Student: A tryptophan sits in a loop of the target, the ribosomal subunit interface protein from the Parcubacteria group, and our nanobody gathers around it.

The target is: MKIDLKTKNFEITPSIRNYLQDKLNAVDKFLPKDESIFAEVELAQTTKHHKKGDIFRAEVNLTMPGRLIRAVNETWDLRAAIDAMKDELQREITMNKEKNISLYRRGARLLKKLLRRN

The starting nanobody is: QVQLVESGGGLVQAGDSLRLSCAASGLTSSIDSMGWFRQAPGREREFVASIKRNGVPAYGTDSVKGRFAISRDNAKNTMYLQMNSLKPEDTAVYYCAARVRVGEDDYDTYWGQGTQVTVSS

Structure prediction before any mutation:
Amino acid sequence: MKIDLKTKNFEITPSIRNYLQDKLNAVDKFLPKDESIFAEVELAQTTKHHKKGDIFRAEVNLTMPGRLIRAVNETWDLRAAIDAMKDELQREITMNKEKNISLYRRGARLLKKLLRRN
Amino acid sequence: QVQLVESGGGLVQAGDSLRLSCAASGLTSSIDSMGWFRQAPGREREFVASIKRNGVPAYGTDSVKGRFAISRDNAKNTMYLQMNSLKPEDTAVYYCAARVRVGEDDYDTYWGQGTQVTVSS
Repeated sequence: MKIDLKTKNFEITPSIRNYLQDKLNAVDKFLPKDESIFAEVELAQTTKHHKKGDIFRAEVNLTMPGRLIRAVNETWDLRAAIDAMKDELQREITMNKEKNISLYRRGARLLKKLLRRN
Repeated sequence: QVQLVESGGGLVQAGDSLRLSCAASGLTSSIDSMGWFRQAPGREREFVASIKRNGVPAYGTDSVKGRFAISRDNAKNTMYLQMNSLKPEDTAVYYCAARVRVGEDDYDTYWGQGTQVTVSS
């Protein structure tokens, strides 16, 4: 997956960049093979209550033909925020697929019900 | 003003399970996220897991994600950590944390007193 990464209020390390790339690559199997698919990622550290524990935010905007999917997570740990953001992105991709299947199944059940009454 | 009370710690053997609880009281409607941290002797406090009000979890490492499950019951203002397949390396004091909104875009983290988990080999 192609990634355009921006950071806010901290310096990215190769370790974090690799972790992010690996997590988003795990999503590729749920996507069509299309070179136009592109992820814009922002990783941010909030400075407002840093004395009481830092909060990290991970946000992705996934652009693909006919769709834009946004996923975001915040928590006390940057890697955990990235992983949870990835899980939300994956859920959004697969949930739309399951919704389409559910609508199809719902229509088929309704048709069966109508035929049985007659 | 939020109070957090942990429970469910104890002494267990490797391979056992434990369920930790964290009960929140006070201004609980302002709690955004809850989480667990742990601290072993001579080590820095480390993030274990967190959960948002909408039930979305986050885990600190893949090994924790494979063995631990975080959940919350918003009606009871209680968060849980189910710890399975416990190892001696999980031995630590486990702390409950809550992220509390204290103003527009202003948050504080409140901490519990901790509960000891000891895993013997």

Tutor: That is the target's Trp76, counting sequentially along each chain, without antibody numbering. Every structure and outcome here comes from computer prediction, not measurement. Each mutant is compared with the template, the best design so far.

Student: Take p.Tyr59Asn, in the binder's CDR2. Tyr59 grazes the target's Ala80. Is this mutant predicted to bind less well?

Tutor: Yes, less well, and it has no reliable pose. So faint a contact hardly explains that; the ring may support the nanobody's own structure.

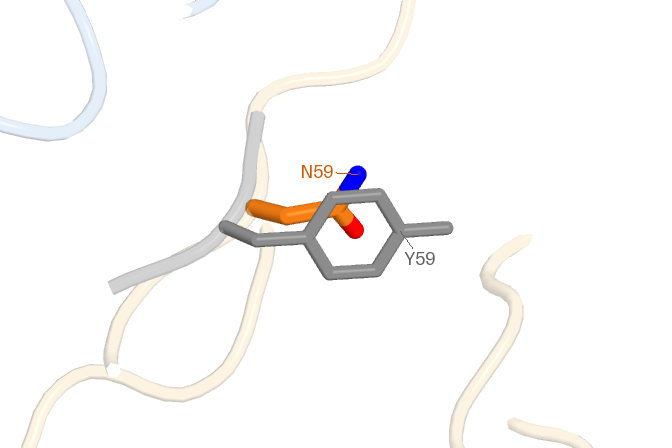
The p.Tyr59Asn site has no target residue near enough to draw; close-ups show old side chains gray, new ones orange and target residues blue. Here and below, any dashes link polar atoms that lie close in one sampled model; the text goes by what most predictions agree on, which may be fewer bonds.

Student: Lys52 in CDR2 brushes the target's Asn73. Does p.Lys52Leu count as beneficial?

Tutor: No, it is predicted to be detrimental, with no dependable placement. A greasy leucine may be a poor neighbor for this polar stretch of strand.

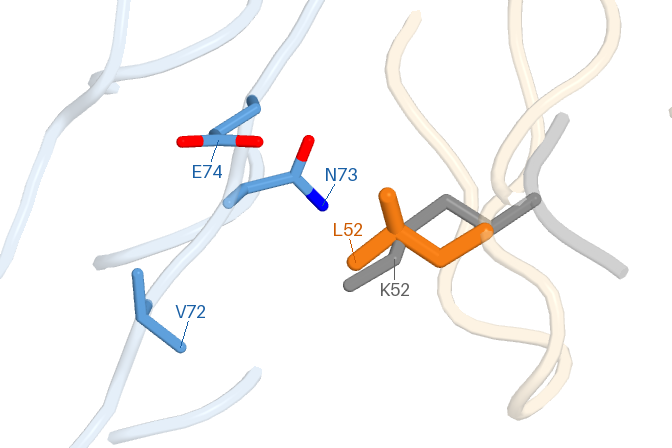
The edit p.Lys52Leu beside target Val72, Asn73 and Glu74.

Student: Asp106 in CDR3 just reaches the target's His49. Weaker or stronger with p.Asp106Glu?

Tutor: Stronger, as modelled, so this becomes the template. Glu106 still only skims His49. Its extra length may bring the acid nearer that lysine- and histidine-rich loop, but the contacts don't show why it helps.

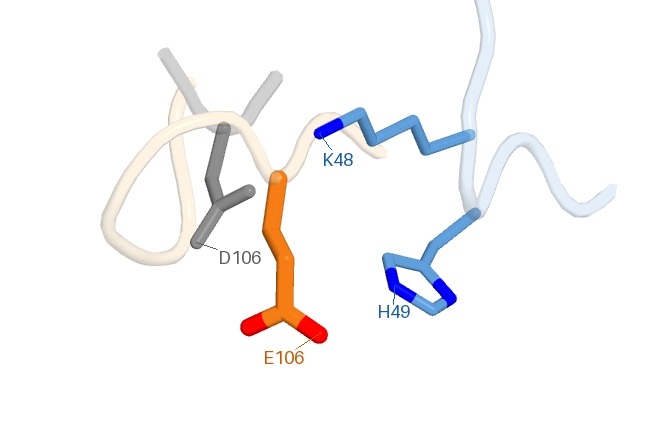
The edit p.Asp106Glu near target Lys48 and His49.

Student: Ser50 in CDR2 hydrogen-bonds to the target's Thr75 and rests against Trp76. Does p.Ser50Arg bind less well?

Tutor: Yes, far less well in the prediction, and no convincing pose emerges. There is probably no room for a larger side chain so close to the tryptophan.

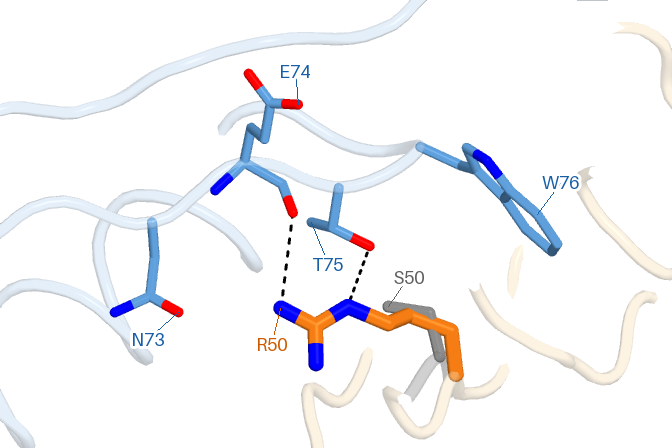
The edit p.Ser50Arg with target residues Asn73 to Trp76.

Student: Ser33 in CDR1 lies against Trp76, and Tyr107 in CDR3 grazes the target's His49 and His50. Are p.Ser33Leu and p.Tyr107Asp beneficial together?

Tutor: Yes, the prediction improves, and both join the template. Leu33 stays against Trp76, while Asp107 lightly meets Lys48 and both histidines; the binder's Thr109 loses its hydrogen bond to Trp76. Leucine may cover the ring better, and an acid may suit the basic loop, but neither earns separate credit.

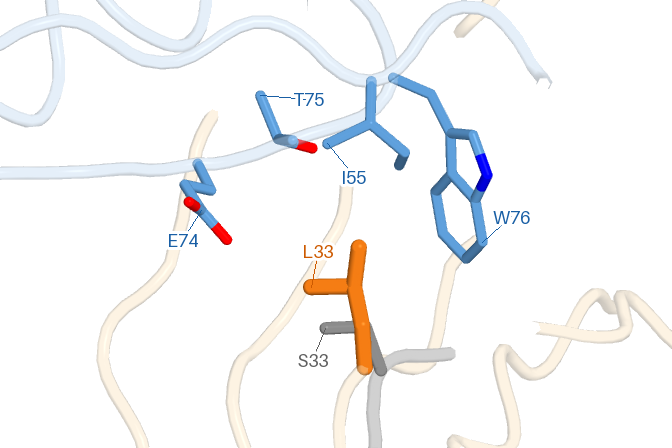
The edit p.Ser33Leu among target Ile55, Glu74, Thr75 and Trp76.

Student: Arg99 in CDR3 leans on the target's Ile55 and forms a salt bridge with Glu74. Weaker or stronger with p.Arg99Met?

Tutor: Neither, by the prediction, so the template stands. Met99 gives up the bridge but contacts both Ile55 and Trp76, and Thr109 regains its hydrogen bond. Those gains plausibly offset the lost charge pair.

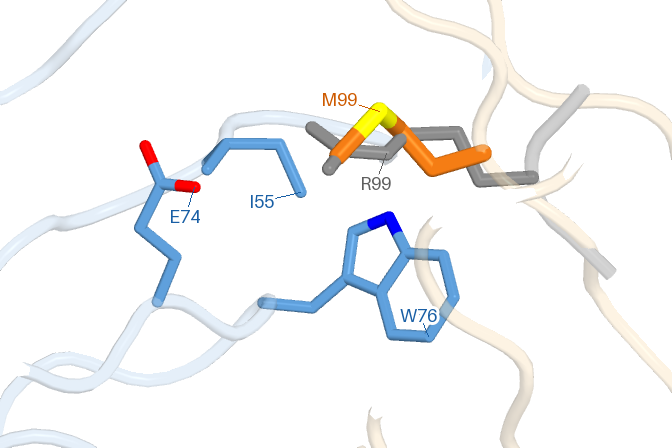
The edit p.Arg99Met facing target Ile55, Glu74 and Trp76.

Student: Leu33 rests on Trp76, and Glu104 in CDR3 brushes the target's Lys48. Does a mutant with p.Leu33Val and p.Glu104Asp bind less well?

Tutor: Yes, predicted binding drops. Val33 still meets Trp76, but Asp104 has no lasting target contact. Both side chains are shorter, so either could be losing useful reach.

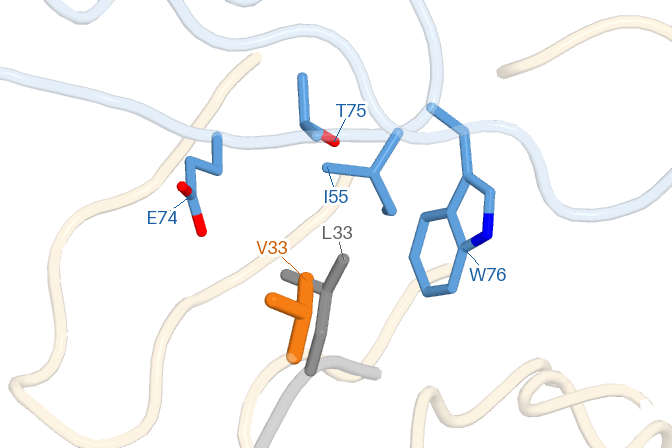
The edit p.Leu33Val beside target Ile55, Glu74, Thr75 and Trp76.

Student: Arg99 has its contacts with Ile55 and Glu74, and Asp107 skims Lys48, His49 and His50. Would p.Arg99Gln with p.Asp107Arg be beneficial?

Tutor: No, the pair is computed to be detrimental. Gln99 lies against Ile55 and Trp76 without the salt bridge, and Arg107 only grazes the target's Lys51. Since methionine is tolerated at 99, I suspect the positive charge beside a basic loop, though glutamine could share the blame.

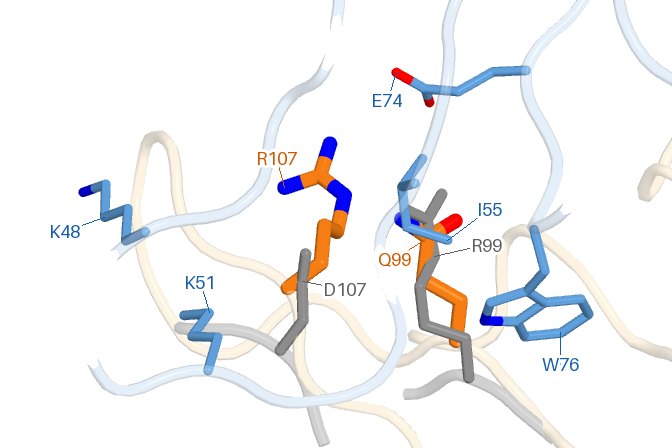
The edits p.Arg99Gln and p.Asp107Arg with target Lys48, Lys51, Ile55, Glu74 and Trp76.

Student: In this template, Leu33 contacts Trp76 and Glu106 presses against His50. Weaker or stronger with the reversions p.Leu33Ser and p.Glu106Asp?

Tutor: Weaker, as predicted. Ser33 still meets Trp76, Asp106 only brushes His49, and the binder's Ala58 leaves Thr75. This fits the earlier preference for glutamate at 106, but leaves leucine's own contribution unresolved.

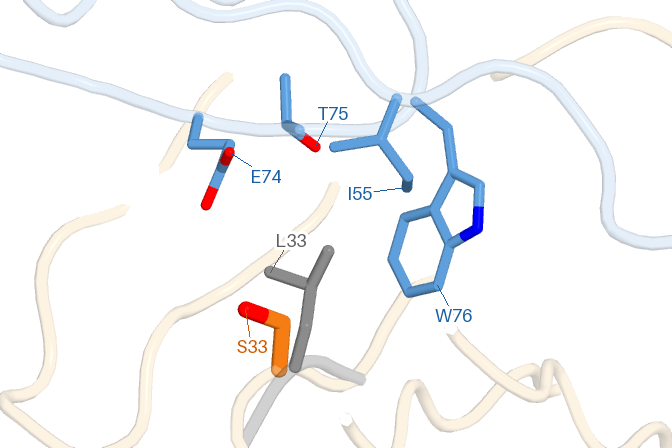
The edit p.Leu33Ser near target Ile55, Glu74, Thr75 and Trp76.

Student: Ala58 in CDR2 nestles against the target's Thr75 and Ala80. Does p.Ala58Ile bind less well?

Tutor: Yes, less well in the model. Ile58 adds contact with Ala84, and new polar links appear elsewhere, but the binder's Asp62 loses its salt bridge to Lys23, and its Lys65 stops resting on Asp83. The extra bulk may tilt the nanobody, so added contacts need not mean a better fit.

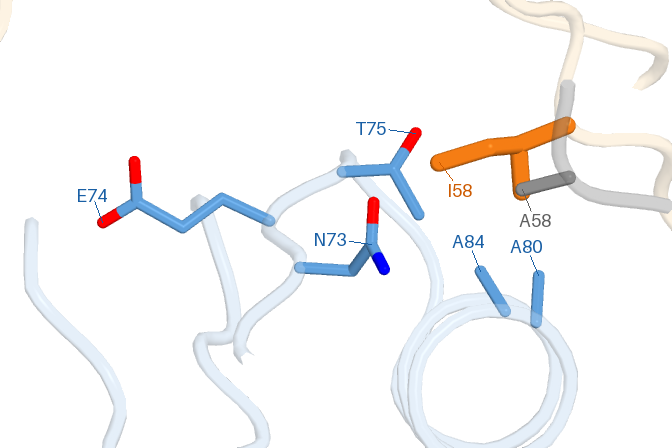
The edit p.Ala58Ile with target Thr75, Ala80 and Ala84.

Student: Ser50 engages Thr75 and Trp76, while Tyr59 grazes Ala80. Can p.Ser50Asn plus p.Tyr59Asn be called beneficial?

Tutor: No, they are predicted to be severely detrimental, leaving no trustworthy pose. Asn59 is already unfavorable alone, and Asn50 may add crowding beside Trp76.

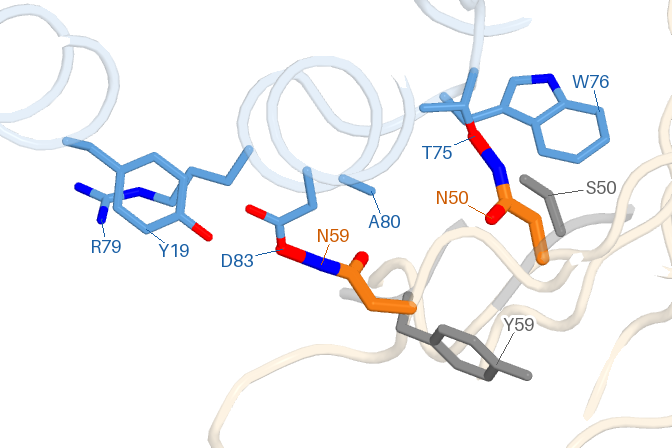
The edits p.Ser50Asn and p.Tyr59Asn near target Thr75, Trp76, Ala80 and Asp83.

Student: In CDR3, Ala97 sits against Trp76 and Asp108 forms a salt bridge with the target's Lys51. Weaker or stronger with p.Ala97Trp and p.Asp108Asn?

Tutor: Much weaker, the prediction says, with no settled placement. A bulky ring at 97 probably takes space that Trp76 needs, though removing the charge at 108 could also matter.

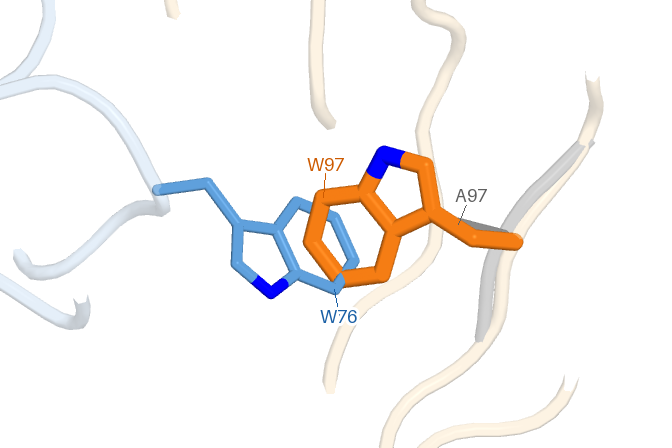
The edit p.Ala97Trp and target Trp76, with the mutant overlaid on the template's pose.

Student: Next door, Ala98 only skims Trp76. Does p.Ala98Tyr bind less well?

Tutor: No, it is expected to bind about as well, and the template is unchanged. Tyr98 makes no consistent target contact, so it probably points away from the interface.

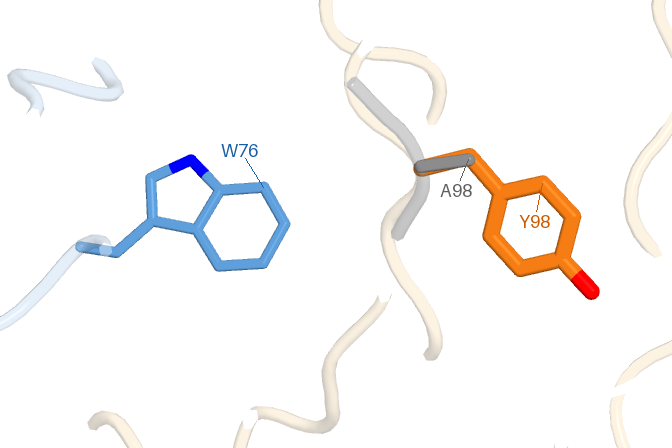
The edit p.Ala98Tyr shown with target Trp76.

Student: Pro57 in CDR2 brushes the target's Ala84. Is p.Pro57Asp beneficial?

Tutor: No, it is strongly detrimental in the prediction. Asp57 gains a salt bridge with the target's Arg91, and Tyr59 settles on Asp83 and Ala84, but Ala58 loses both Thr75 and Ala80. The new charge pair, or the loss of proline's rigidity, may displace CDR2.

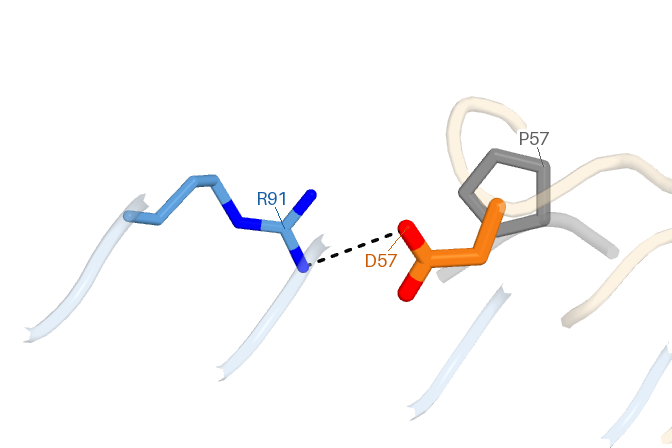
The edit p.Pro57Asp opposite target Arg91.

Student: Lys52 now grazes the target's Val72 and Asn73. Weaker or stronger with p.Lys52Asn?

Tutor: Stronger, as computed, making this the template. Asn52 only brushes Asn73, but the binder's Asp105 gains a salt bridge to Lys8 and a backbone hydrogen bond with Thr47, while Asp62 loses its bridge to Lys23. Leucine also removes the charge yet fares worse, so a compact polar group may be what helps the nanobody settle.

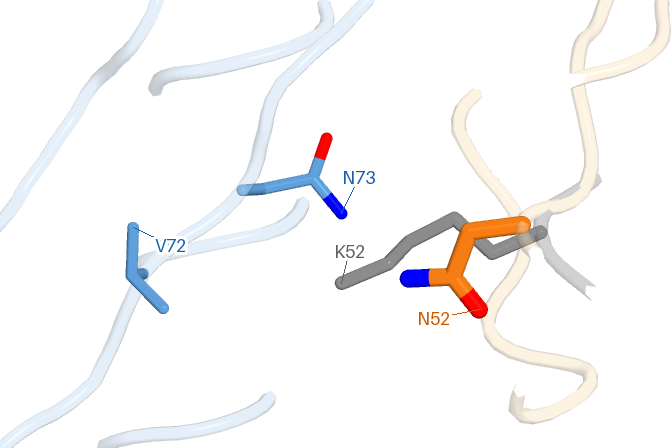
The edit p.Lys52Asn beside target Val72 and Asn73.

Student: In this template, Asp108 merely skims Lys48. Does p.Asp108Phe bind less well?

Tutor: No, predicted binding is much the same, so we keep aspartate. Phe108 also just skims Lys48, suggesting a tolerant position at the rim.

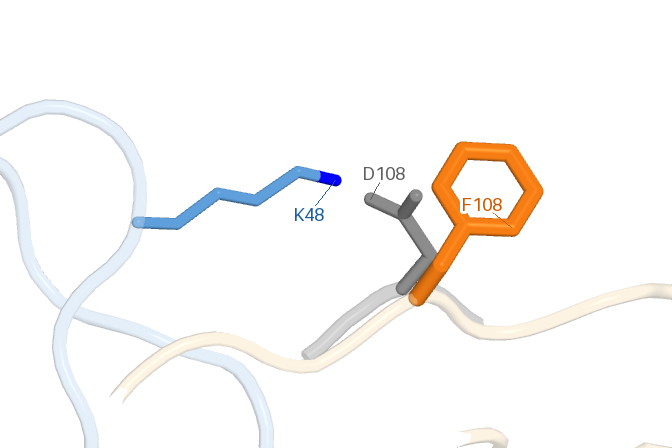
The edit p.Asp108Phe near target Lys48.

Student: Gly35 in CDR1 is in faint contact with Trp76. Can p.Gly35Asn be regarded as beneficial?

Tutor: No, it is predicted to be highly detrimental, and the pose becomes uncertain. Having no side chain, glycine probably leaves room for the tryptophan.

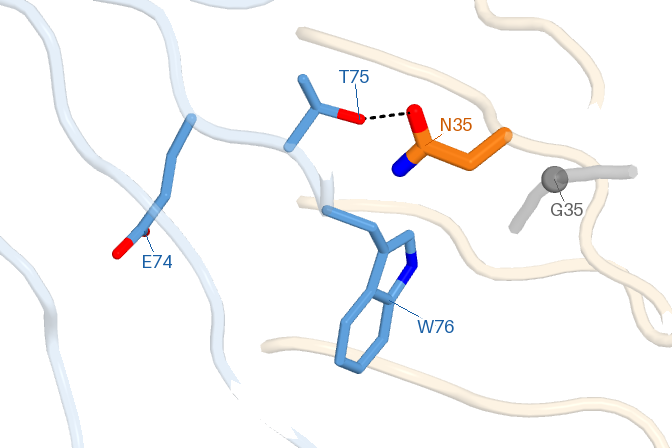
The edit p.Gly35Asn with target Glu74, Thr75 and Trp76.

Student: Weaker or stronger if that glycine, grazing Trp76, takes p.Gly35Pro?

Tutor: Far weaker, as modelled. Pro35 presses against Trp76, but the binder's Ala97 loses that contact, Leu33 leaves Thr75, and Asp105 loses its bridge to Lys8. Filling this space seems to shift the tryptophan, and proline may also strain the backbone.

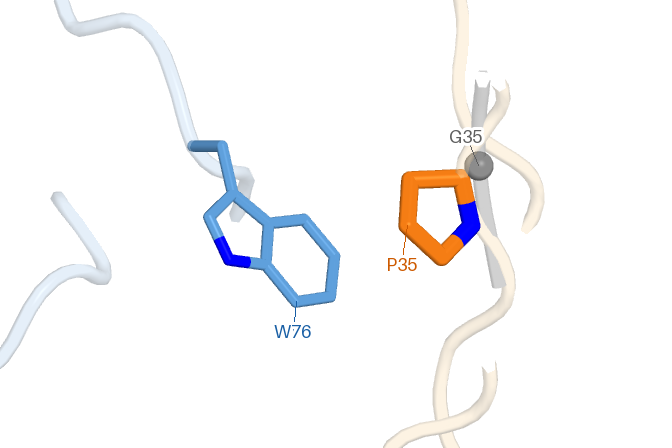
The edit p.Gly35Pro against target Trp76.

Student: Which design is best overall?

Tutor: The one carrying p.Ser33Leu, p.Lys52Asn, p.Asp106Glu and p.Tyr107Asp. It is predicted to bind far better than the start, with a confidently modelled interface.

Its sequence is: QVQLVESGGGLVQAGDSLRLSCAASGLTSSIDLMGWFRQAPGREREFVASINRNGVPAYGTDSVKGRFAISRDNAKNTMYLQMNSLKPEDTAVYYCAARVRVGEDEDDTYWGQGTQVTVSS

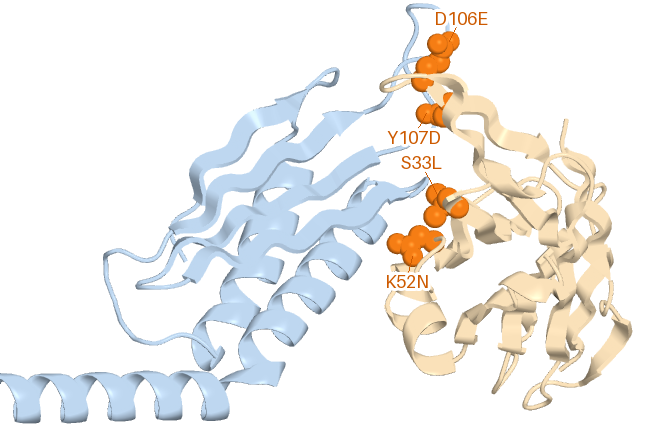
The whole final complex, with the target pale blue, the binder pale orange and side chains that differ from the start as orange spheres.

Student: So what does this target want from a binder?

Tutor: The predictions favor a pocket for Trp76, lined by the binder's Leu33, Phe37, Phe47, Arg99 and Thr109, with small Gly35, Ser50 and Ala97 leaving room. Ser50 also hydrogen-bonds to the target's Thr75. In CDR2, they favor compact, polar Asn52, along with Pro57, little Ala58 and aromatic Tyr59.

Around the pocket, they favor complementary charge. The binder's Arg99 and Arg101 pair with Glu74, though methionine serves at 99, and its Lys65 pairs with Asp83 and Asp87. An acidic CDR3 faces the target's basic loop: Asp105 binds Lys8 and Thr47, Asp107 hydrogen-bonds to Thr46, and glutamate is preferred to aspartate at 106. Binder positions 98 and 108 accept aromatic rings without predicted gain.

The predictions argue against enlarging binder positions 35, 50 or 58, and against leucine at 52, aspartate at 57 or asparagine at 59. Bulk at 97 and positive charge at 107 also look risky, although each appears only alongside another edit.